User: The target is the Obg domain of the GTPase Obg from Pseudomonas putida, and the binder is a 63-residue minibinder.

Target: MKFVDEVSIRVKAGDGGNGCMSFRREKFIENGGPNGGDGGDGGSVYMVADENLNTLVDYRYTRHHEAQRGSNGGSTDCTGKKGEDLFLRVPVGTTVIDASTQEVIGDLVTPGQKLMVAQGGWHGLGNTRFKSSTNRAPRQTTPGKPGDQRDLKMEMKVL

Starting binder: MLTEEEFEKIYQEGLEYVKKSDPKIAEEIFRKKFVQIRREEGIETLSEANIIFDELLKRYKKQ

A model of the two together, with the target as the first chain:
Amino acid sequence: MKFVDEVSIRVKAGDGGNGCMSFRREKFIENGGPNGGDGGDGGSVYMVADENLNTLVDYRYTRHHEAQRGSNGGSTDCTGKKGEDLFLRVPVGTTVIDASTQEVIGDLVTPGQKLMVAQGGWHGLGNTRFKSSTNRAPRQTTPGKPGDQRDLKMEMKVL
Amino acid sequence: MLTEEEFEKIYQEGLEYVKKSDPKIAEEIFRKKFVQIRREEGIETLSEANIIFDELLKRYKKQ
């Protein structure tokens, strides 16, 4: 009988940032043209094979992992900052399974290999994106999209 | 699922970005480019996406 070192964790990729609604301030004009920028994309979650790790034990103590949210857009066409990706180190030989779908997301077999396990959310659009000849001062934006959330099972043989 | 032509287009676009920046960060550039395309093209499974990541990096390292 072989022992399998296994843990279950929850990962959350970052949500996208919202688009901004704003307008240029112009002398003697109540509303100038749009200048709201887009939000930034949310960060994704990756597993990274680390040849110096031999166990998944640390993941039993920290079960929830979340990548950074993208920042909201700002005025003056200021794009929100992309959320930083989260890299979670696991031993070489680890298999990652989506616990909800039973999809084998992948195996980490080569040192330094990276495996995406949750994708960050798409950014929202600032009102500048909606400018047209018939809508010169748009009051439209879109929100950021949610990032992936997954329950993962990670397994490796321990000998 | 990507066709051969779509894969080659992604590879060439990633390669152009590497040429404009730093080959030492080629893996990061290809990852960022593919994440962008996955969001736009709606590739549905993570296992397929990860295979495509690995193939892009393999192609780059063999040139």
């Amino acid at each position: 009988m072989k022992f399998v070192d296994e843990v279950s964790i929850r990962v959350k990729a970052g949500d996208g940032g919202n688009g901004c609604m704003s307008f240029r301030r112009e002398k003697f004009i109540e509303n100038g043209g749009p200048n709201g920028g887009d939000g930034g994309d949310g960060g994704s979650v990756y597993m990274v094979a680390d040849e110096n790790l031999n166990t998944l034990v640390d993941y039993r103590y920290t079960r929830h992992h979340e990548a950074q949210r993208g920042s909201n857009g700002g005025s003056t066409d200021c794009t929100g900052k992309k959320g930083e990706d989260l890299f979670l180190r696991v031993p070489v030989g680890t298999t990652v399974i989506d616990a909800s779908t039973q999809e084998v997301i992948g195996d980490l077999v080569t040192p330094g290999q990276k495996l995406m396990v949750a994708q960050g959310g798409w950014h929202g659009l600032g009102n500048t994106r909606f400018k047209s000849s018939t809508n010169r001062a748009p009051r439209q934006t879109t929100p950021g999209k949610p990032g992936d959330q997954r329950d993962l099972k990670m397994e490796m043989k321990v000998l | 699922m990507l066709t051969e032509e779509e894969f080659e287009k992604i590879y060439q676009e990633g390669l152009e970005y590497v040429k404009k920046s730093d080959p030492k960060i080629a893996e990061e550039i290809f990852r960022k480019k593919f994440v962008q395309i996955r969001r736009e093209e709606g590739i549905e499974t993570l296992s397929e996406a990860n295979i495509i990541f690995d193939e892009l990096l393999k192609r780059y390292k063999k040139q």

Where do they meet?

Advisor: The binder's second and third helices lie against target strands bearing Tyr46, Ile105 and Gln113 through Ala118, and loops bearing Asp41, Glu103, Gln119 and Trp122. All structures and outcomes here are computational predictions, not assay results.

User: What happens with E41Y and D54N?

Advisor: Binder Glu41 has no lasting target contact, and Asp54 only grazes target Gln113. The mutant comes out ahead in the prediction, so both mutations enter the parent sequence. The new residues behave like the old. Elsewhere, binder Ser47 now rests against Glu103, while Arg39 loses a hydrogen bond to Gly120's backbone and Asn50 its packing on Met116. These shifts don't clearly explain the gain.

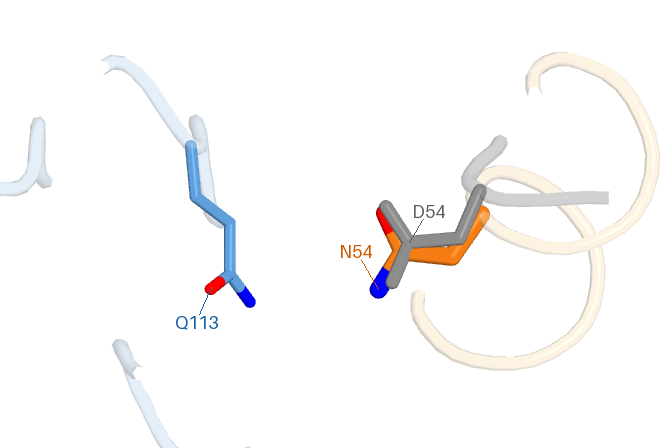
D54N beside target Gln113, with the old side chain gray, the new one orange and target residues blue. Only one of the repeated predictions is pictured each time, with dashes for its possible hydrogen bonds; only those that persist from model to model count as bonds in the text.

User: And E27S with R38E?

Advisor: Binder Glu27 forms a salt bridge with target Lys114, and Arg38 hydrogen-bonds to Gln119. The pair is predicted to be severely damaging, leaving no reliable binding pose. Serine cannot replace the charge pairing, and Glu38 might be repelled by nearby target Asp148.

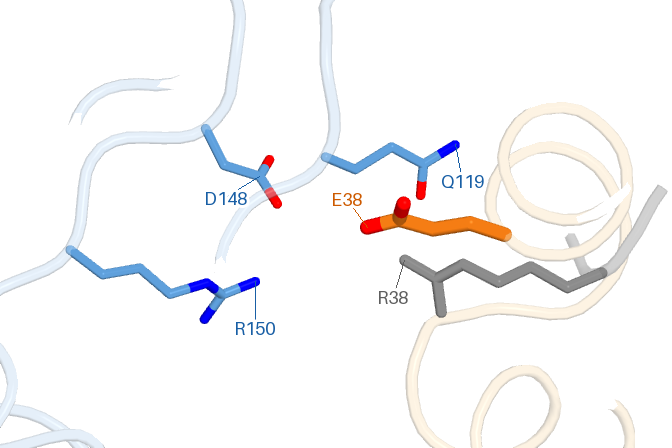
R38E laid onto the parent's pose, with target Gln119, Asp148 and Arg150.

User: What about E27A and L46M?

Advisor: Besides Glu27, this changes binder Leu46, which nestles against target Ile105, Met116, Val117 and Arg150 while its backbone hydrogen-bonds to Glu103. The mutant scores below the parent sequence, and its placement is uncertain. The missing salt bridge could be responsible, as could methionine's longer, more flexible side chain.

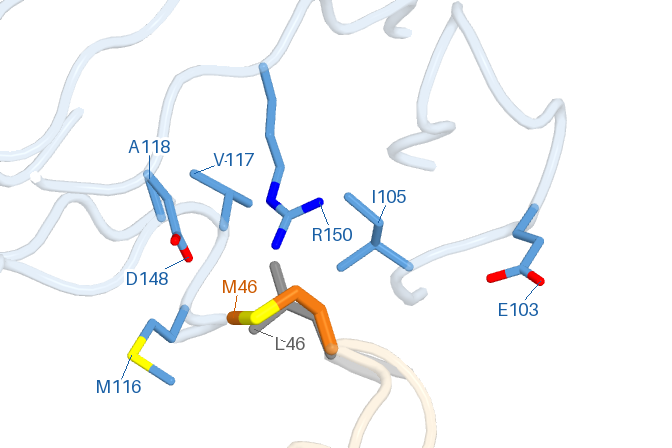
L46M among target Glu103, Ile105, Met116, Val117 and Arg150.

User: How do R38Q and R39N fare?

Advisor: Binder Arg38 bonds to target Gln119, while Arg39 currently just brushes Gln119 and Trp122. The modelled interface deteriorates sharply, with no dependable pose. The shorter, neutral amides may lack the reach or charge for a surface flanked by target Asp41 and Asp148.

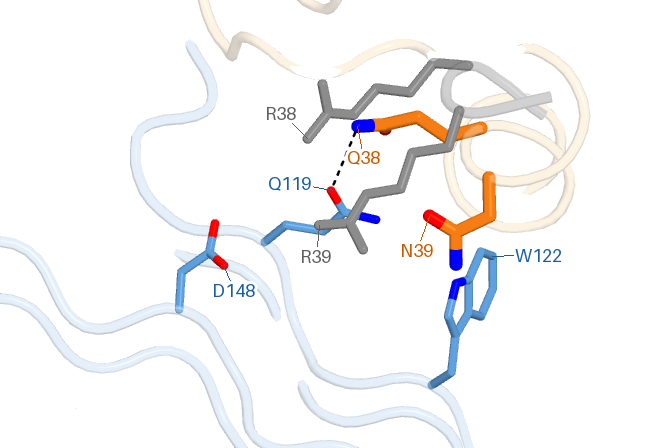
R38Q and R39N near target Gln119, Trp122 and Asp148.

User: What does E27S do alone?

Advisor: It removes the binder carboxylate paired with target Lys114. This is predicted to impair binding greatly, and the model cannot place the binder convincingly. Glu27 therefore matters in its own right, probably through that salt bridge. Its loss could account for the E27S/R38E result without any contribution from R38E.

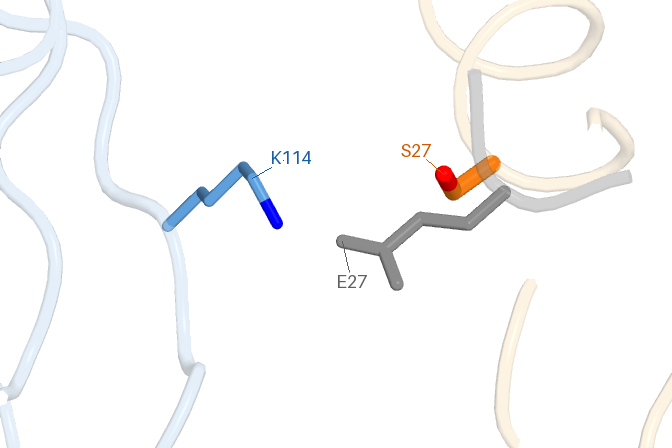
E27S overlaid on the parent's pose beside target Lys114.

User: What about E28K with T45P?

Advisor: Binder Glu28 makes no persistent target contact, and Thr45, in the loop before helix 3, skims target Glu103. The combination is predicted to be advantageous, and both join the parent sequence. Their own contacts are unchanged, but binder Glu27 now also packs against Lys114, and Asn50 regains its packing on Met116. Proline may stiffen the loop, though neither mutation can be credited separately.

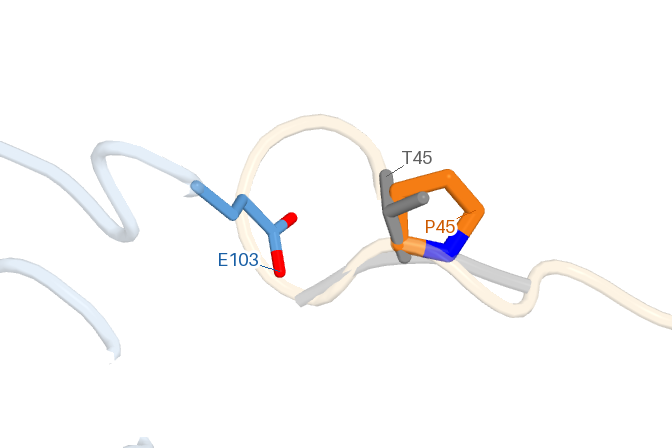
T45P next to target Glu103.

User: And R31E with S47E?

Advisor: Binder Arg31 lies against target Tyr46 and Phe87 and pairs with Asp85, despite the like charge of Lys114 nearby. Ser47 hydrogen-bonds to Glu103 and sits against it and Ile105. The mutant falls far behind in the prediction, without a credible pose. Each new glutamate would face an acidic target residue, so repulsion is plausible.

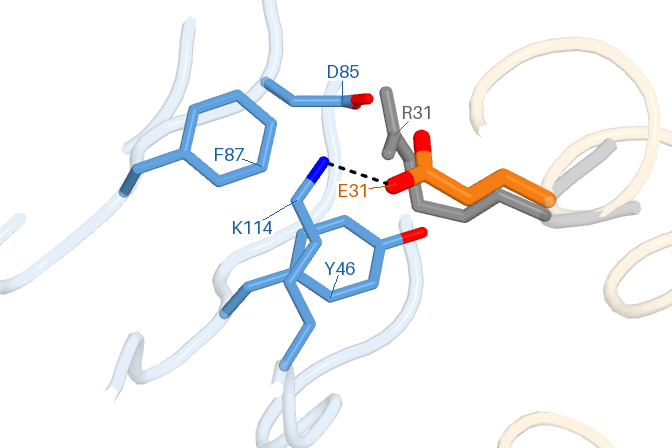
R31E among target Tyr46, Asp85, Phe87 and Lys114.

User: How about R39L and L46K?

Advisor: Binder Arg39 now forms a salt bridge with target Asp41 and leans on Trp122, and Leu46 occupies its largely hydrophobic patch. The mutant scores far below the parent sequence and finds no settled position. Leucine cannot pair with Asp41, and lysine would bring positive charge into the patch beside target Arg150. Either could be costly.

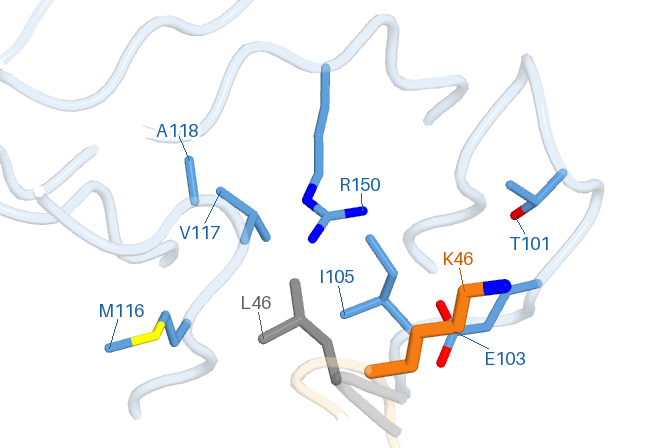
L46K placed on the parent's pose, with target Ile105, Met116, Val117 and Arg150.

User: What does P45K do?

Advisor: Binder Pro45 has only glancing contact with target Glu103. The mutation is predicted to be tolerated, with no clear gain, so proline stays. Lys45 packs against Glu103, while binder Arg31 loses its salt bridge to Asp85. These may offset each other, and proline does not appear essential.

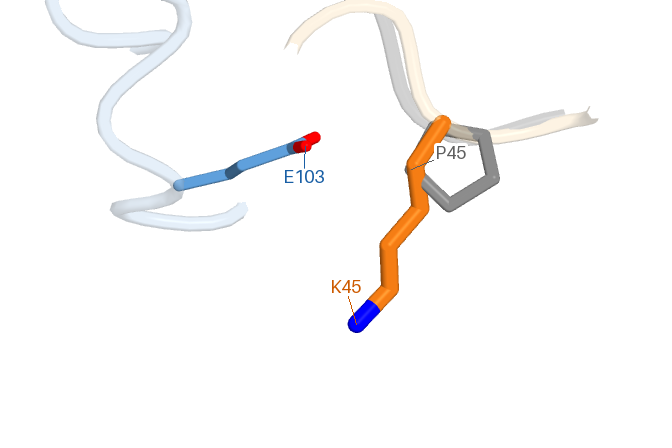
P45K beside target Glu103.

User: And E27S in the current parent sequence?

Advisor: Here binder Glu27 both packs against target Lys114 and pairs with its charge. The modelled interface deteriorates severely again, and no trustworthy pose remains. The mutations adopted since apparently cannot make up for that contact.

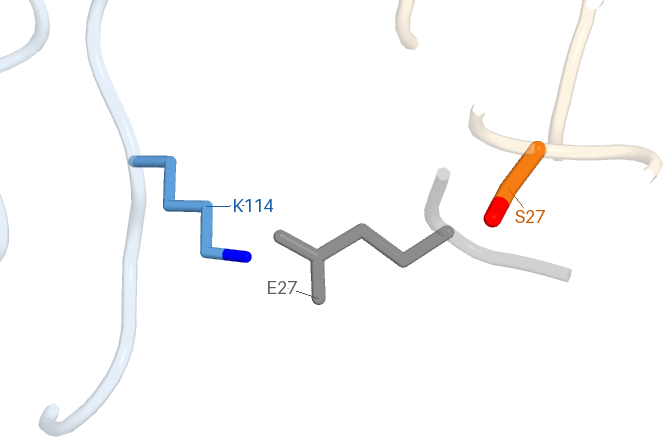
E27S with target Lys114.

User: What about E27T with R31F?

Advisor: Binder Glu27 holds target Lys114, and Arg31 touches Tyr46, Phe87 and Asp85. The pair is predicted to be highly damaging, with the binding mode unresolved. Phenylalanine might suit the aromatic neighbours, but both salt bridges are forfeited, and the change at Glu27 could hide any benefit.

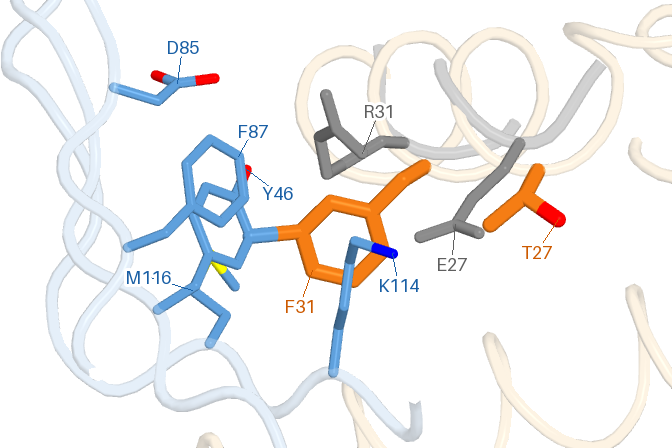
E27T and R31F near target Tyr46, Asp85, Phe87 and Lys114.

User: How does N50W fare?

Advisor: Binder Asn50, on helix 3, fits against target Leu115 and Met116 and hydrogen-bonds to the Met116 backbone. The mutation is predicted to impair binding heavily, and no convincing arrangement emerges. Tryptophan is probably too bulky to reproduce the small amide's close approach to the strand.

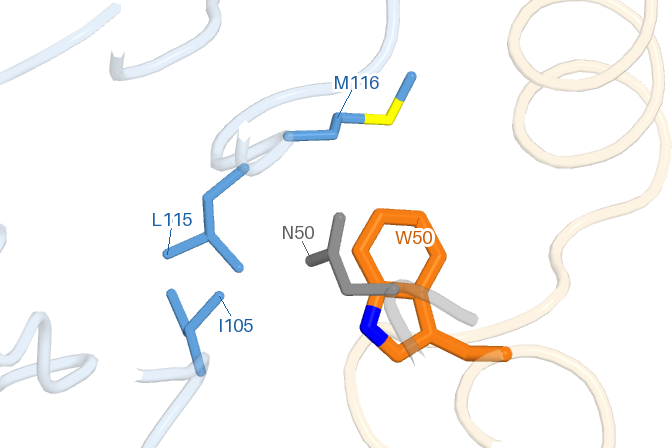
N50W superimposed on the parent's pose, with target Ile105, Leu115 and Met116.

User: And E27T with L46I?

Advisor: These replace the binder residues holding target Lys114 and the patch around Ile105 and Met116. The mutant comes out well behind in the prediction and has no reliable pose. Isoleucine branches closer to the backbone and may fit less well, but losing Glu27 could be explanation enough.

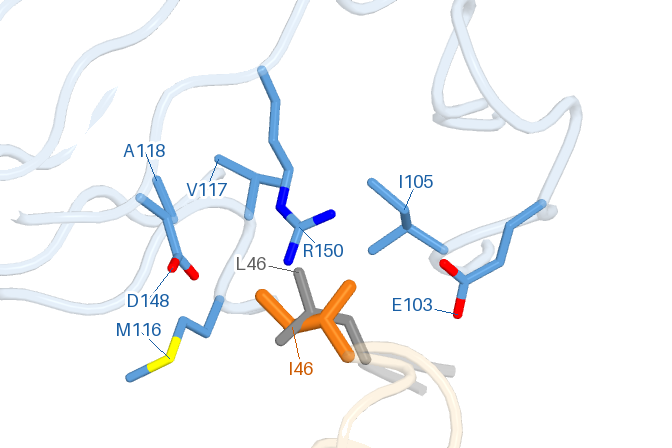
L46I among target Ile105, Met116, Val117 and Arg150.

User: What about R39A and L46E?

Advisor: Binder Arg39 engages target Asp41 and Trp122, while Leu46 covers the nonpolar patch. The mutant scores far below the parent sequence, its position undetermined. Alanine gives up the salt bridge, and glutamate would probably be costly to bury, even with target Arg150 nearby.

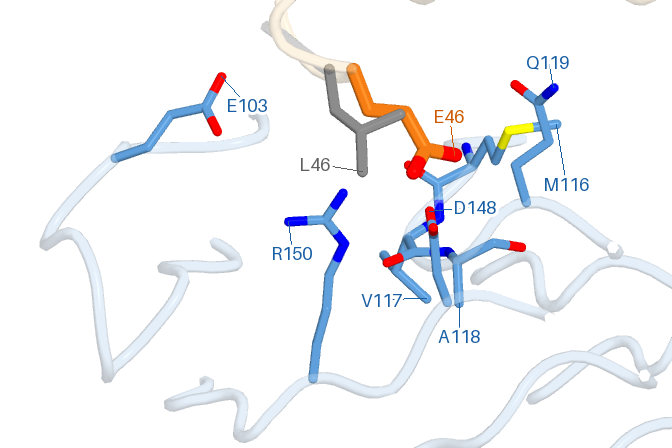
L46E laid onto the parent's pose, with target Glu103, Met116, Val117 and Arg150.

User: And R39L with P45G?

Advisor: Binder Arg39 pairs with target Asp41, whereas Pro45 hardly reaches Glu103. Together the mutations are predicted to be very damaging, leaving the pose in doubt. Since position 45 accepts threonine and lysine, losing Arg39 is a likely cause, although glycine could also loosen the loop.

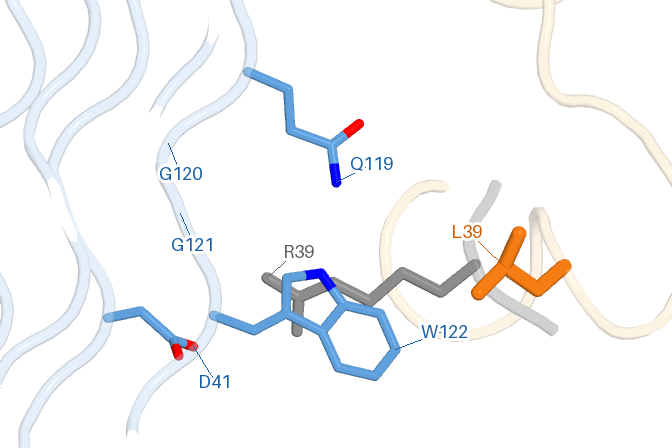
R39L near target Asp41, Gln119 and Trp122.

User: What does F34I do?

Advisor: Binder Phe34, on helix 2, rests on target Met116. The modelled interface improves greatly, and the mutation is carried forward. Ile34 keeps the Met116 contact, and binder Arg31 now also packs against Lys114. The smaller hydrophobic side chain may let the helix seat more snugly, though the contacts don't fully explain so large a gain.

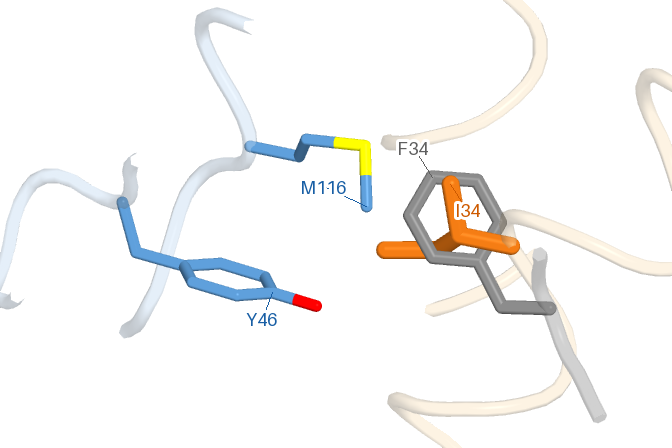
F34I with target Tyr46 and Met116.

User: Which design is best overall?

Advisor: The one carrying E28K, F34I, E41Y, T45P and D54N. It comes out far ahead of the starting binder in the prediction, with a confidently modelled interface.

Final binder: MLTEEEFEKIYQEGLEYVKKSDPKIAEKIFRKKIVQIRREYGIEPLSEANIIFNELLKRYKKQ

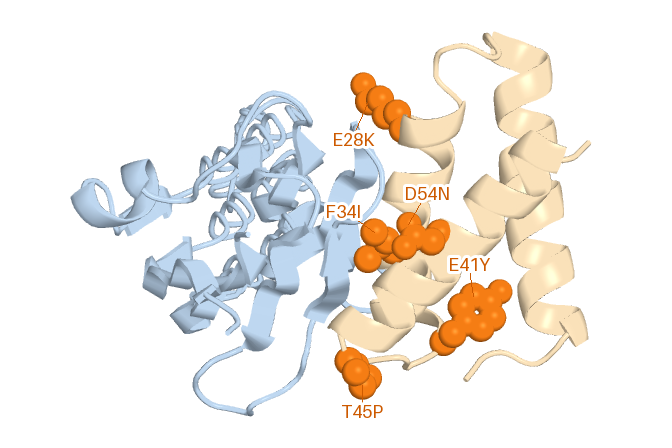
The final complex, with the target pale blue, the binder pale orange and side chains that differ from the start as orange spheres.

User: So what does this target want from a binder?

Advisor: The predictions favor an acidic residue at binder position 27 to meet target Lys114, a small amide at 50 for the Met116 backbone, and isoleucine over phenylalanine at 34 against Met116. Single mutations support each of these.

They also favor keeping the binder's Leu46 on the Ile105, Met116 and Val117 patch, Ser47 at Glu103, Arg31 against Tyr46 and Phe87, Arg38 at Gln119 and Asp148, and Arg39 at Asp41 and Trp122. That evidence is weaker, because these positions change only in paired mutations.

The changes to avoid are losing the charge at 27, adding bulk at 50 and, more tentatively, putting a charge at 46, placing acids opposite the target's acids or removing the arginines. Peripheral binder positions 28, 41, 45 and 54 appear to leave more room for variation.